Biochemist: Which surface of the target, a zeta toxin domain-containing protein from Pseudomonadota, does this 77-residue minibinder cover?

The target: MPQKILILAGPNGAGKTTFARAFLPAEAQCPHFINADLIATGLSPFNPDAAAVKAGRLMLEEITAAVRHATSFALETTLSSRSYLRQIPMWQALGYHISLYFIRLPHPDYSVLRVAERVKQGGHNIPEATIRRRFAAGLANLDAYCAAVNHWAVYENTADRPALLAWGENRARHEDIAQAQNADLRASPTAMQRAALAARRIALQTDTAIIQTRDGQPVRIDAAALRQKPCHDMA

The starting binder: ELEIIGEVENYPELEDTLAVEAKVGDLRFIAAESDPGLLMYRIIDDDVIELSNEELDEYAEYVKELAEKAEEIFAKN

Predicted starting complex, target first:
Amino acid sequence: MPQKILILAGPNGAGKTTFARAFLPAEAQCPHFINADLIATGLSPFNPDAAAVKAGRLMLEEITAAVRHATSFALETTLSSRSYLRQIPMWQALGYHISLYFIRLPHPDYSVLRVAERVKQGGHNIPEATIRRRFAAGLANLDAYCAAVNHWAVYENTADRPALLAWGENRARHEDIAQAQNADLRASPTAMQRAALAARRIALQTDTAIIQTRDGQPVRIDAAALRQKPCHDMA
Amino acid sequence: ELEIIGEVENYPELEDTLAVEAKVGDLRFIAAESDPGLLMYRIIDDDVIELSNEELDEYAEYVKELAEKAEEIFAKN
């Protein structure tokens, strides 16, 4: 089974941690969850900006160590920077299958309010202007990241439950292998099947939908339609 | 007192990265966007060198001011 990287993405306060706890233990089998907010919470509050820089560095060091040891891991990000975009093809060349799960919020006000609530509960504070900038930047970068990874899914999280909006696969990376002089060397569908089943299961659990990319166009499949099709048709 | 020099794009380490240069006397700093948070560097003889944990604490007031100003500048983009 190839090594996996799961990128759990979305604006601050989007519910990435809740999604990771509900999803990762059951599907990804990735024991190494790397989260800068959790690291920052463990550092001294005397110099919050220095602590944030140290936490970001530690996260990047943990990612580097996991890659060096060929260990599967999950990371949490807003996608507000393009810094991981350069690393994705390098990780894929090392044999990693990379899946992106992006959790949208409909408006940055939701992000601001949710971060404020987490601060009341002892979480890491983020200035409002930074939250709003990262919200916009993450959405702006999403298409580039979706084009780079092996599999991607987009959810929208509003009040009570997330909705699966879309997902897709980047077949070109596996087709290059499968379209070599020996067409029998197609990329294994196992990781893609698990990601597709995970998206389907989340849509069913949340009574939402998935969006499949077909011929470059999105096709919405809601939970009712998913319930009428056995999941082996999705494999 | 920390003086903002301006946005920086010319270092290979910072390709496709929003970054701001600042100075305090002879000390030159760069704050660069990264998704876990800002990264902080010094410029020494035109080399971009990441601040150590000790340097982050030593320069904590400059780190704080640069972080705030860099985020304001990035927000306007």

Structural biologist: It covers a helical face around Val53, Lys54, Arg57 and Leu60, a polar stretch from Thr77 to Tyr84, and a basic patch at Arg133 and Arg134. All structures and outcomes here come from modelling and, though plausible, await experimental confirmation.

Biochemist: What does Asp35Tyr/Leu38Val do in the binder's loop?

Structural biologist: Predicted binding is weaker than at the start. Asp35 hydrogen-bonds to the target's Thr77, Thr78 and Leu79 backbone, whereas tyrosine only grazes Tyr84. Position 38 stays marginal, so the lost bonds are the likelier cause.

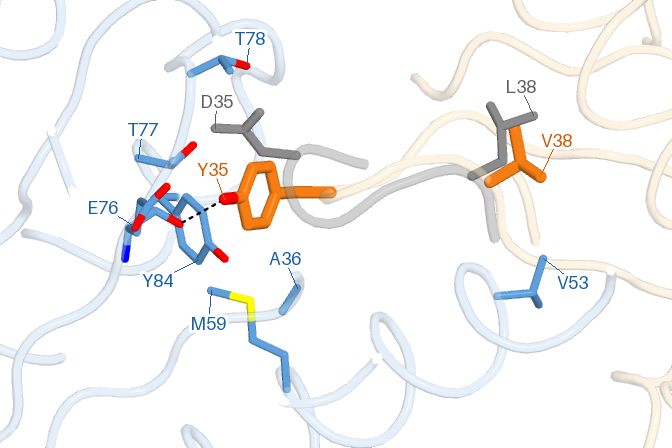
Asp35Tyr/Leu38Val near Val53, Thr77 and Tyr84, with old side chains gray, new ones orange and target residues blue. Only one of the repeated predictions is pictured each time, with dashes for its possible hydrogen bonds; some don't hold up in repeat predictions, and the text doesn't count them.

Biochemist: And Glu33Pro/Asp57Glu?

Structural biologist: It ranks far lower, and the model cannot place it reliably. Originally, loop residue Glu33 and helix residue Asp57 form salt bridges with the target's Arg133 and Lys54, respectively. Proline removes a charge and constrains the backbone, while glutamate lengthens the reach; either could matter.

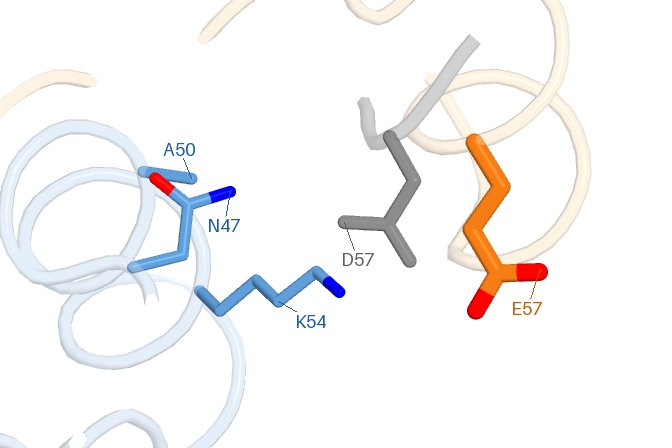
Asp57Glu beside the target's Asn47, Ala50 and Lys54.

Biochemist: What about Asn53Leu/Lys64Gly/Phe74Trp, along the binder's helix?

Structural biologist: Predicted binding is stronger, making this the best design so far. Leu53 trades asparagine's hydrogen bond to the target's Arg57 for packing against Arg57 and Leu58, plausibly a better match for their hydrocarbon portions. Gly64 largely gives up contact with Asp49, and Trp74 lies against Arg133 as phenylalanine does. Their contributions cannot be separated.

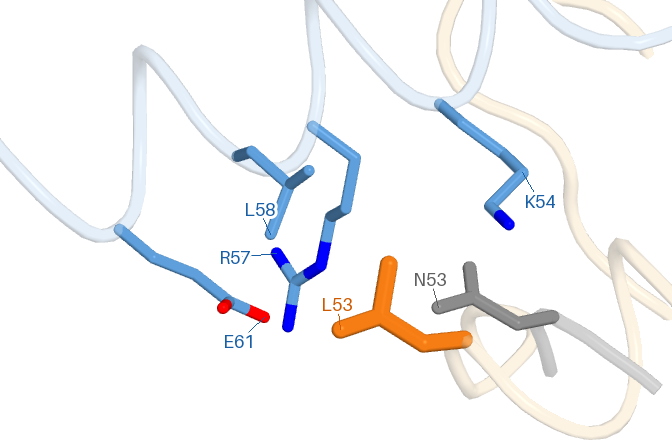
Asn53Leu with the target's Lys54, Arg57, Leu58 and Glu61.

Biochemist: Building on that, Glu33Leu/Leu38Phe?

Structural biologist: The ranking is essentially unchanged, so neither is kept. Leu33 forfeits the salt bridge to the target's Arg133, and Phe38 only brushes Val53, much like leucine. That bridge therefore seems dispensable here.

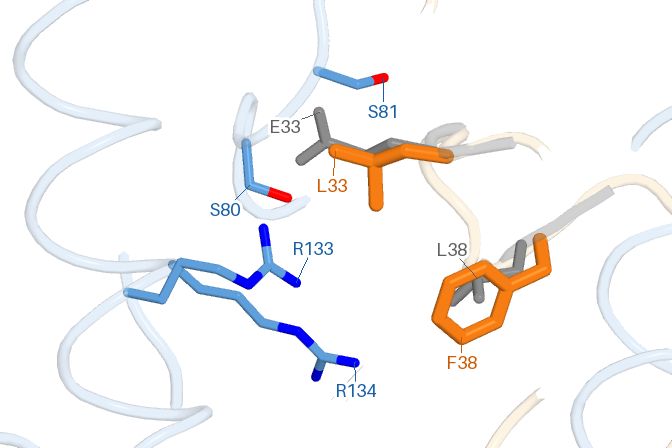
Glu33Leu/Leu38Phe near the target's Ser81, Arg133 and Arg134.

Biochemist: How does Asp35Asn/Ala60His/Trp74Glu fare?

Structural biologist: The predicted effect is strongly negative, with no dependable binding geometry. The mutations neutralize Asp35 amid its hydrogen bonds, enlarge helix residue 60 near the target's Asp49, and remove the ring against Arg133. Any could be responsible.

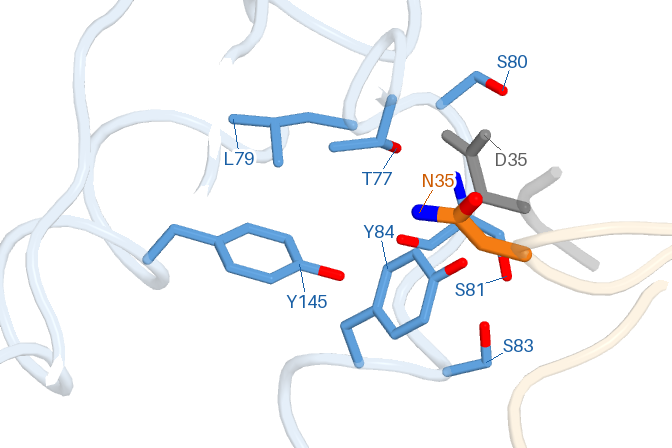
Asp35Asn overlaid on the earlier design's pose, near the target's Thr77, Ser80 and Tyr84.

Biochemist: And Ser34Asn/Asp57Glu/Glu71Asp?

Structural biologist: This design ranks far lower. In the loop, Asn34 gains a hydrogen bond to the target's Ser83, and Glu57 still pairs with Lys54. On the helix, Glu71 bridges both Arg133 and Arg134, but the shorter aspartate reaches only Arg133. That may contribute, although both designs containing Glu57 fare badly.

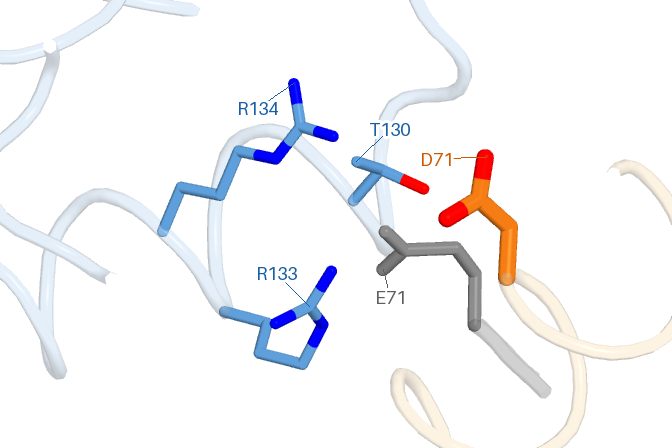
Glu71Asp with the target's Thr130, Arg133 and Arg134.

Biochemist: What happens with Ser34Trp/Leu38Trp?

Structural biologist: Predicted binding is about level, and both are left behind. Replacing residues that make little contact, Trp34 settles against the target's Gly56, Met59, Leu60 and Tyr84, and Trp38 against Ala52 and Val53. There is apparently room, but the contacts don't explain why filling it brings no gain.

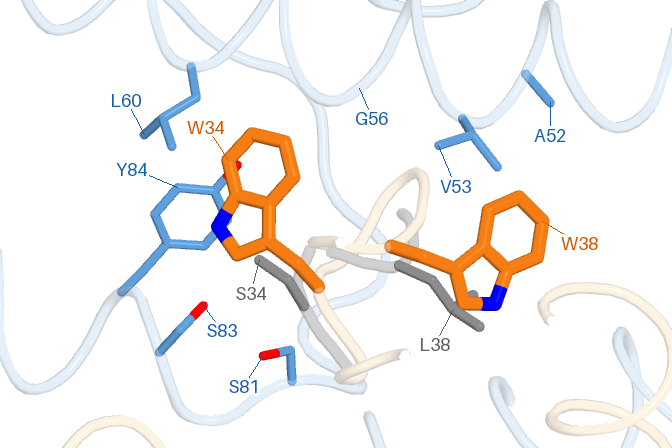
Ser34Trp/Leu38Trp near the target's Val53, Leu60 and Tyr84.

Biochemist: Glu15Lys/Asp57Gln?

Structural biologist: The pair is predicted to impair binding. Lys15, in a loop, loses glutamate's faint contact with the target's Arg86. Gln57 hydrogen-bonds to Asn47 and Lys54 but cannot form the salt bridge. Both mutations remove negative charge near basic residues, a plausible cost.

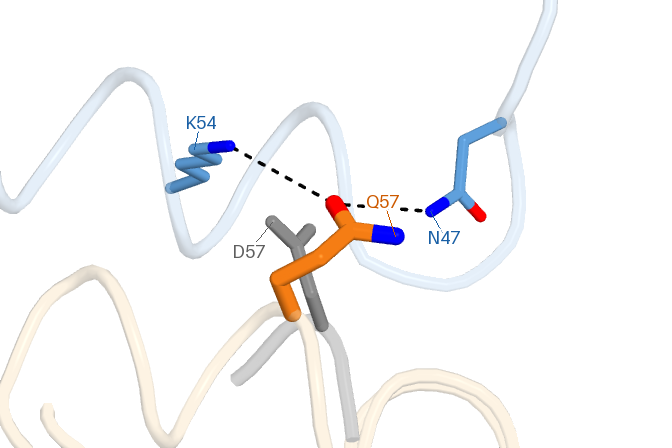
Asp57Gln beside the target's Asn47 and Lys54.

Biochemist: What does Asp35Thr/Ala60Arg do?

Structural biologist: It ranks about the same and is not adopted. Thr35 loses aspartate's bonds to the target's residues 78 to 80, but bonds with Thr77 and Ser83. Arg60 adds packing and a backbone hydrogen bond with Asn47. Either threonine is an adequate substitute or arginine compensates.

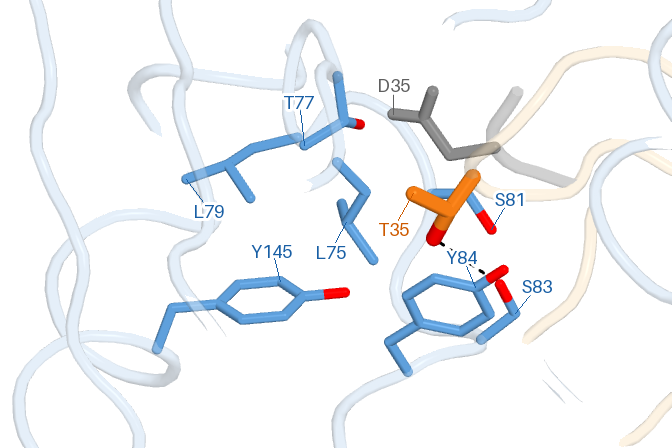
Asp35Thr among the target's Thr77, Ser83 and Tyr84.

Biochemist: And Leu39Phe/Leu56Val?

Structural biologist: Predicted binding is weaker. On a strand, Phe39 keeps leucine's contact with the target's Leu60 and adds Gly56. On the helix, the shorter Val56 touches Ala50 but loses Arg57. Asp35 also loses its bond to the Thr78 backbone, suggesting a less favorable seating.

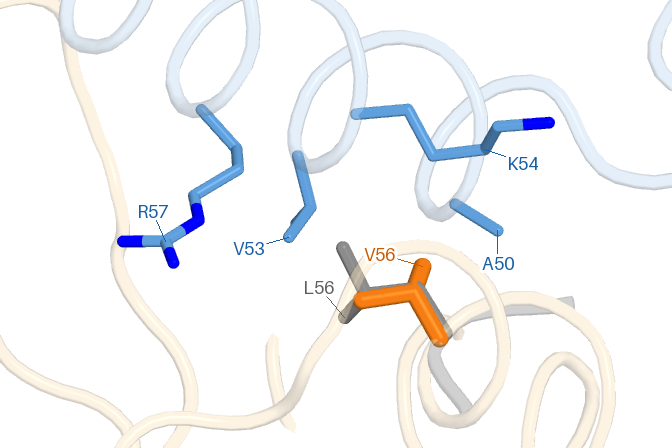
Leu56Val with the target's Ala50, Val53, Lys54 and Arg57.

Biochemist: How about Pro36Tyr/Leu53Asp/Trp74Phe?

Structural biologist: The predicted effect is negative. Loop residue Pro36 nestles against the target's Gly56, Met59 and Leu60; tyrosine loses Met59 and extends to Ile63 and Tyr84, perhaps displacing Asp35, which lets go of Thr78. Asp53 exchanges Leu58 packing for a salt bridge with Arg57, while Phe74 still meets Arg133.

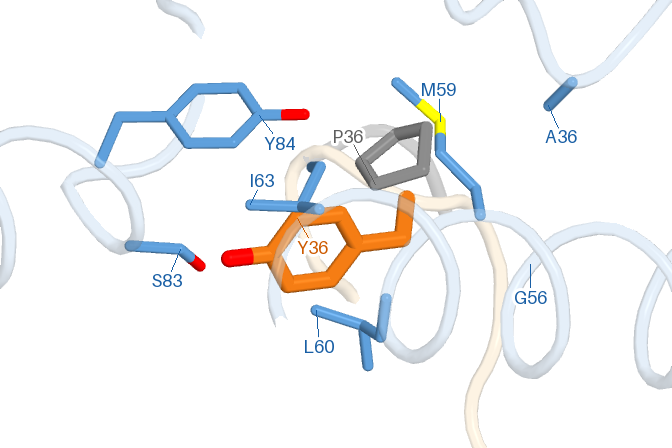
Pro36Tyr near the target's Gly56, Met59, Leu60 and Tyr84.

Biochemist: What about Ile5Leu/Glu9Ser?

Structural biologist: This ranks higher and becomes the best design so far. Neither strand position 5 nor loop position 9 steadily touches the target, before or after, so contacts offer no explanation. An effect on the binder's own fold is conceivable.

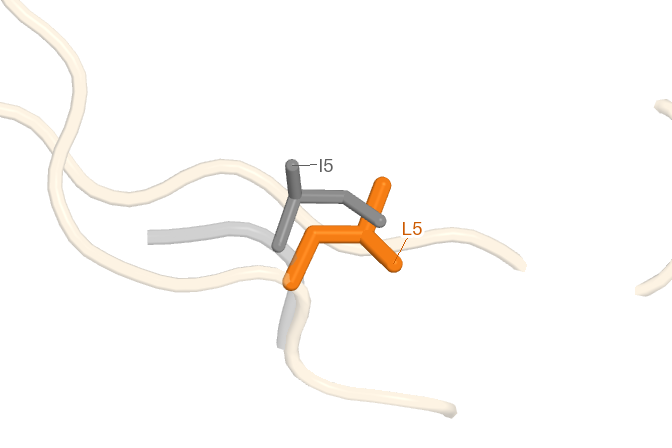
Ile5Leu, with no target residue close enough to draw.

Biochemist: From there, Asp35Asn/Asp57Asn?

Structural biologist: Predicted binding weakens. Asn35 keeps a hydrogen bond to the target's Thr77 and gains Tyr145 and the Ser81 backbone, but loses Thr78. Asn57 reduces the Lys54 salt bridge to a hydrogen bond. With shapes nearly preserved, charge probably matters at one or both sites.

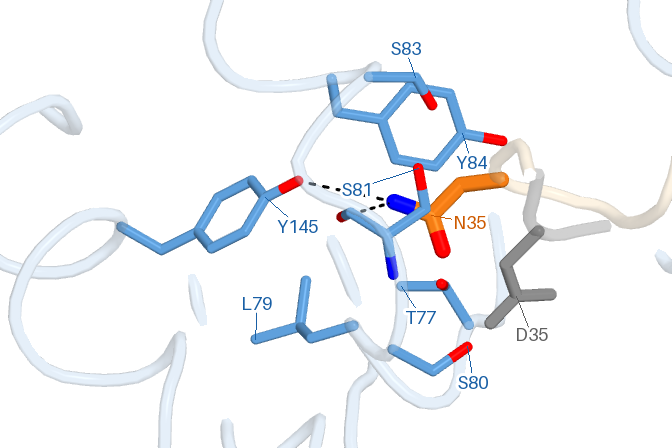
Asp35Asn among the target's Thr77, Ser81, Tyr84 and Tyr145.

Biochemist: And Glu33Arg/Leu51Asn?

Structural biologist: It ranks far lower, and its placement is uncertain. Arg33 would put positive charge where glutamate pairs with the target's Arg133, so repulsion may cost more than merely losing the bridge. Asn51 might also disturb the loop whose backbone hydrogen-bonds to Arg57.

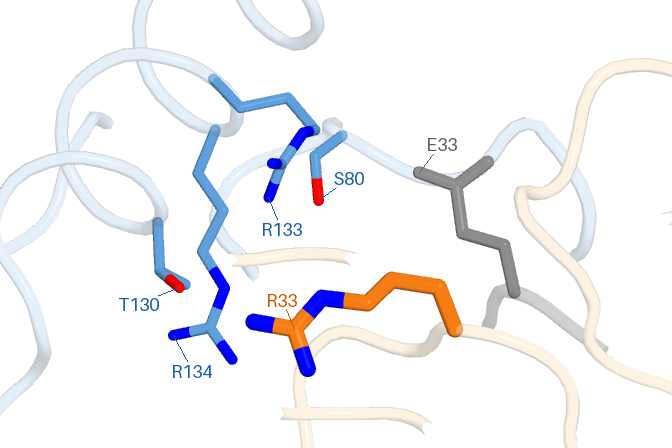
Glu33Arg near the target's Arg133 and Arg134.

Biochemist: What does Thr17Val/Glu68Lys do?

Structural biologist: It is predicted to improve binding and is kept. On the helix, Glu68 sits near the target's like-charged Asp49; lysine makes little contact but probably relieves that repulsion. Loop residue Val17 newly skims Arg86, and Asp35 gains hydrogen bonds to Ser80 and the Ser81 backbone, so the cause is not isolated.

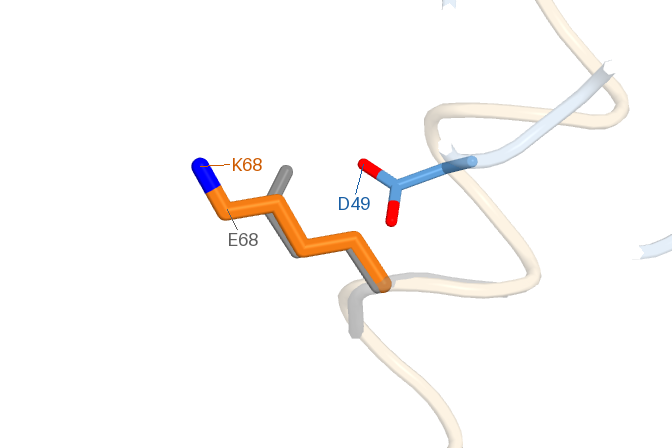
Glu68Lys beside the target's Asp49.

Biochemist: Which design is best overall?

Structural biologist: That one, carrying Ile5Leu/Glu9Ser/Thr17Val/Asn53Leu/Lys64Gly/Glu68Lys/Phe74Trp. It ranks far higher than the start, with a confidently predicted interface.

Its sequence: ELEILGEVSNYPELEDVLAVEAKVGDLRFIAAESDPGLLMYRIIDDDVIELSLEELDEYAEYVGELAKKAEEIWAKN

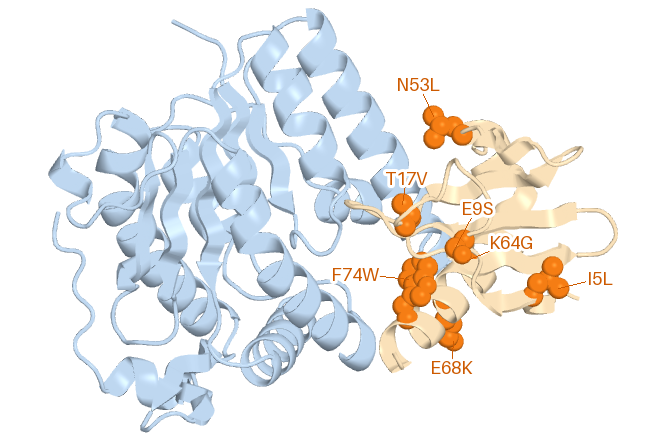
The final complex, target pale blue and binder pale orange, with mutated side chains as orange spheres.

Biochemist: So what does this target want?

Structural biologist: The predictions favor a small hydrogen-bonding residue at binder position 35, aspartate or possibly threonine, against the target's Thr77 to Tyr84 stretch. They favor acids facing its basic residues: Asp57 for Lys54, and the longer Glu71 for Arg133 and Arg134. Nonpolar packing comes from the binder's Pro36 on the Leu60 patch, Leu53 and Leu56 along Arg57, and an aromatic at 74 against Arg133.

Since mutations always come in groups, the cautions are inferences: avoid bulky rings at binder positions 35 and 36, neutralizing or lengthening Asp57, shortening Glu71, positive charge at 33, and an acid at 68 facing the target's Asp49.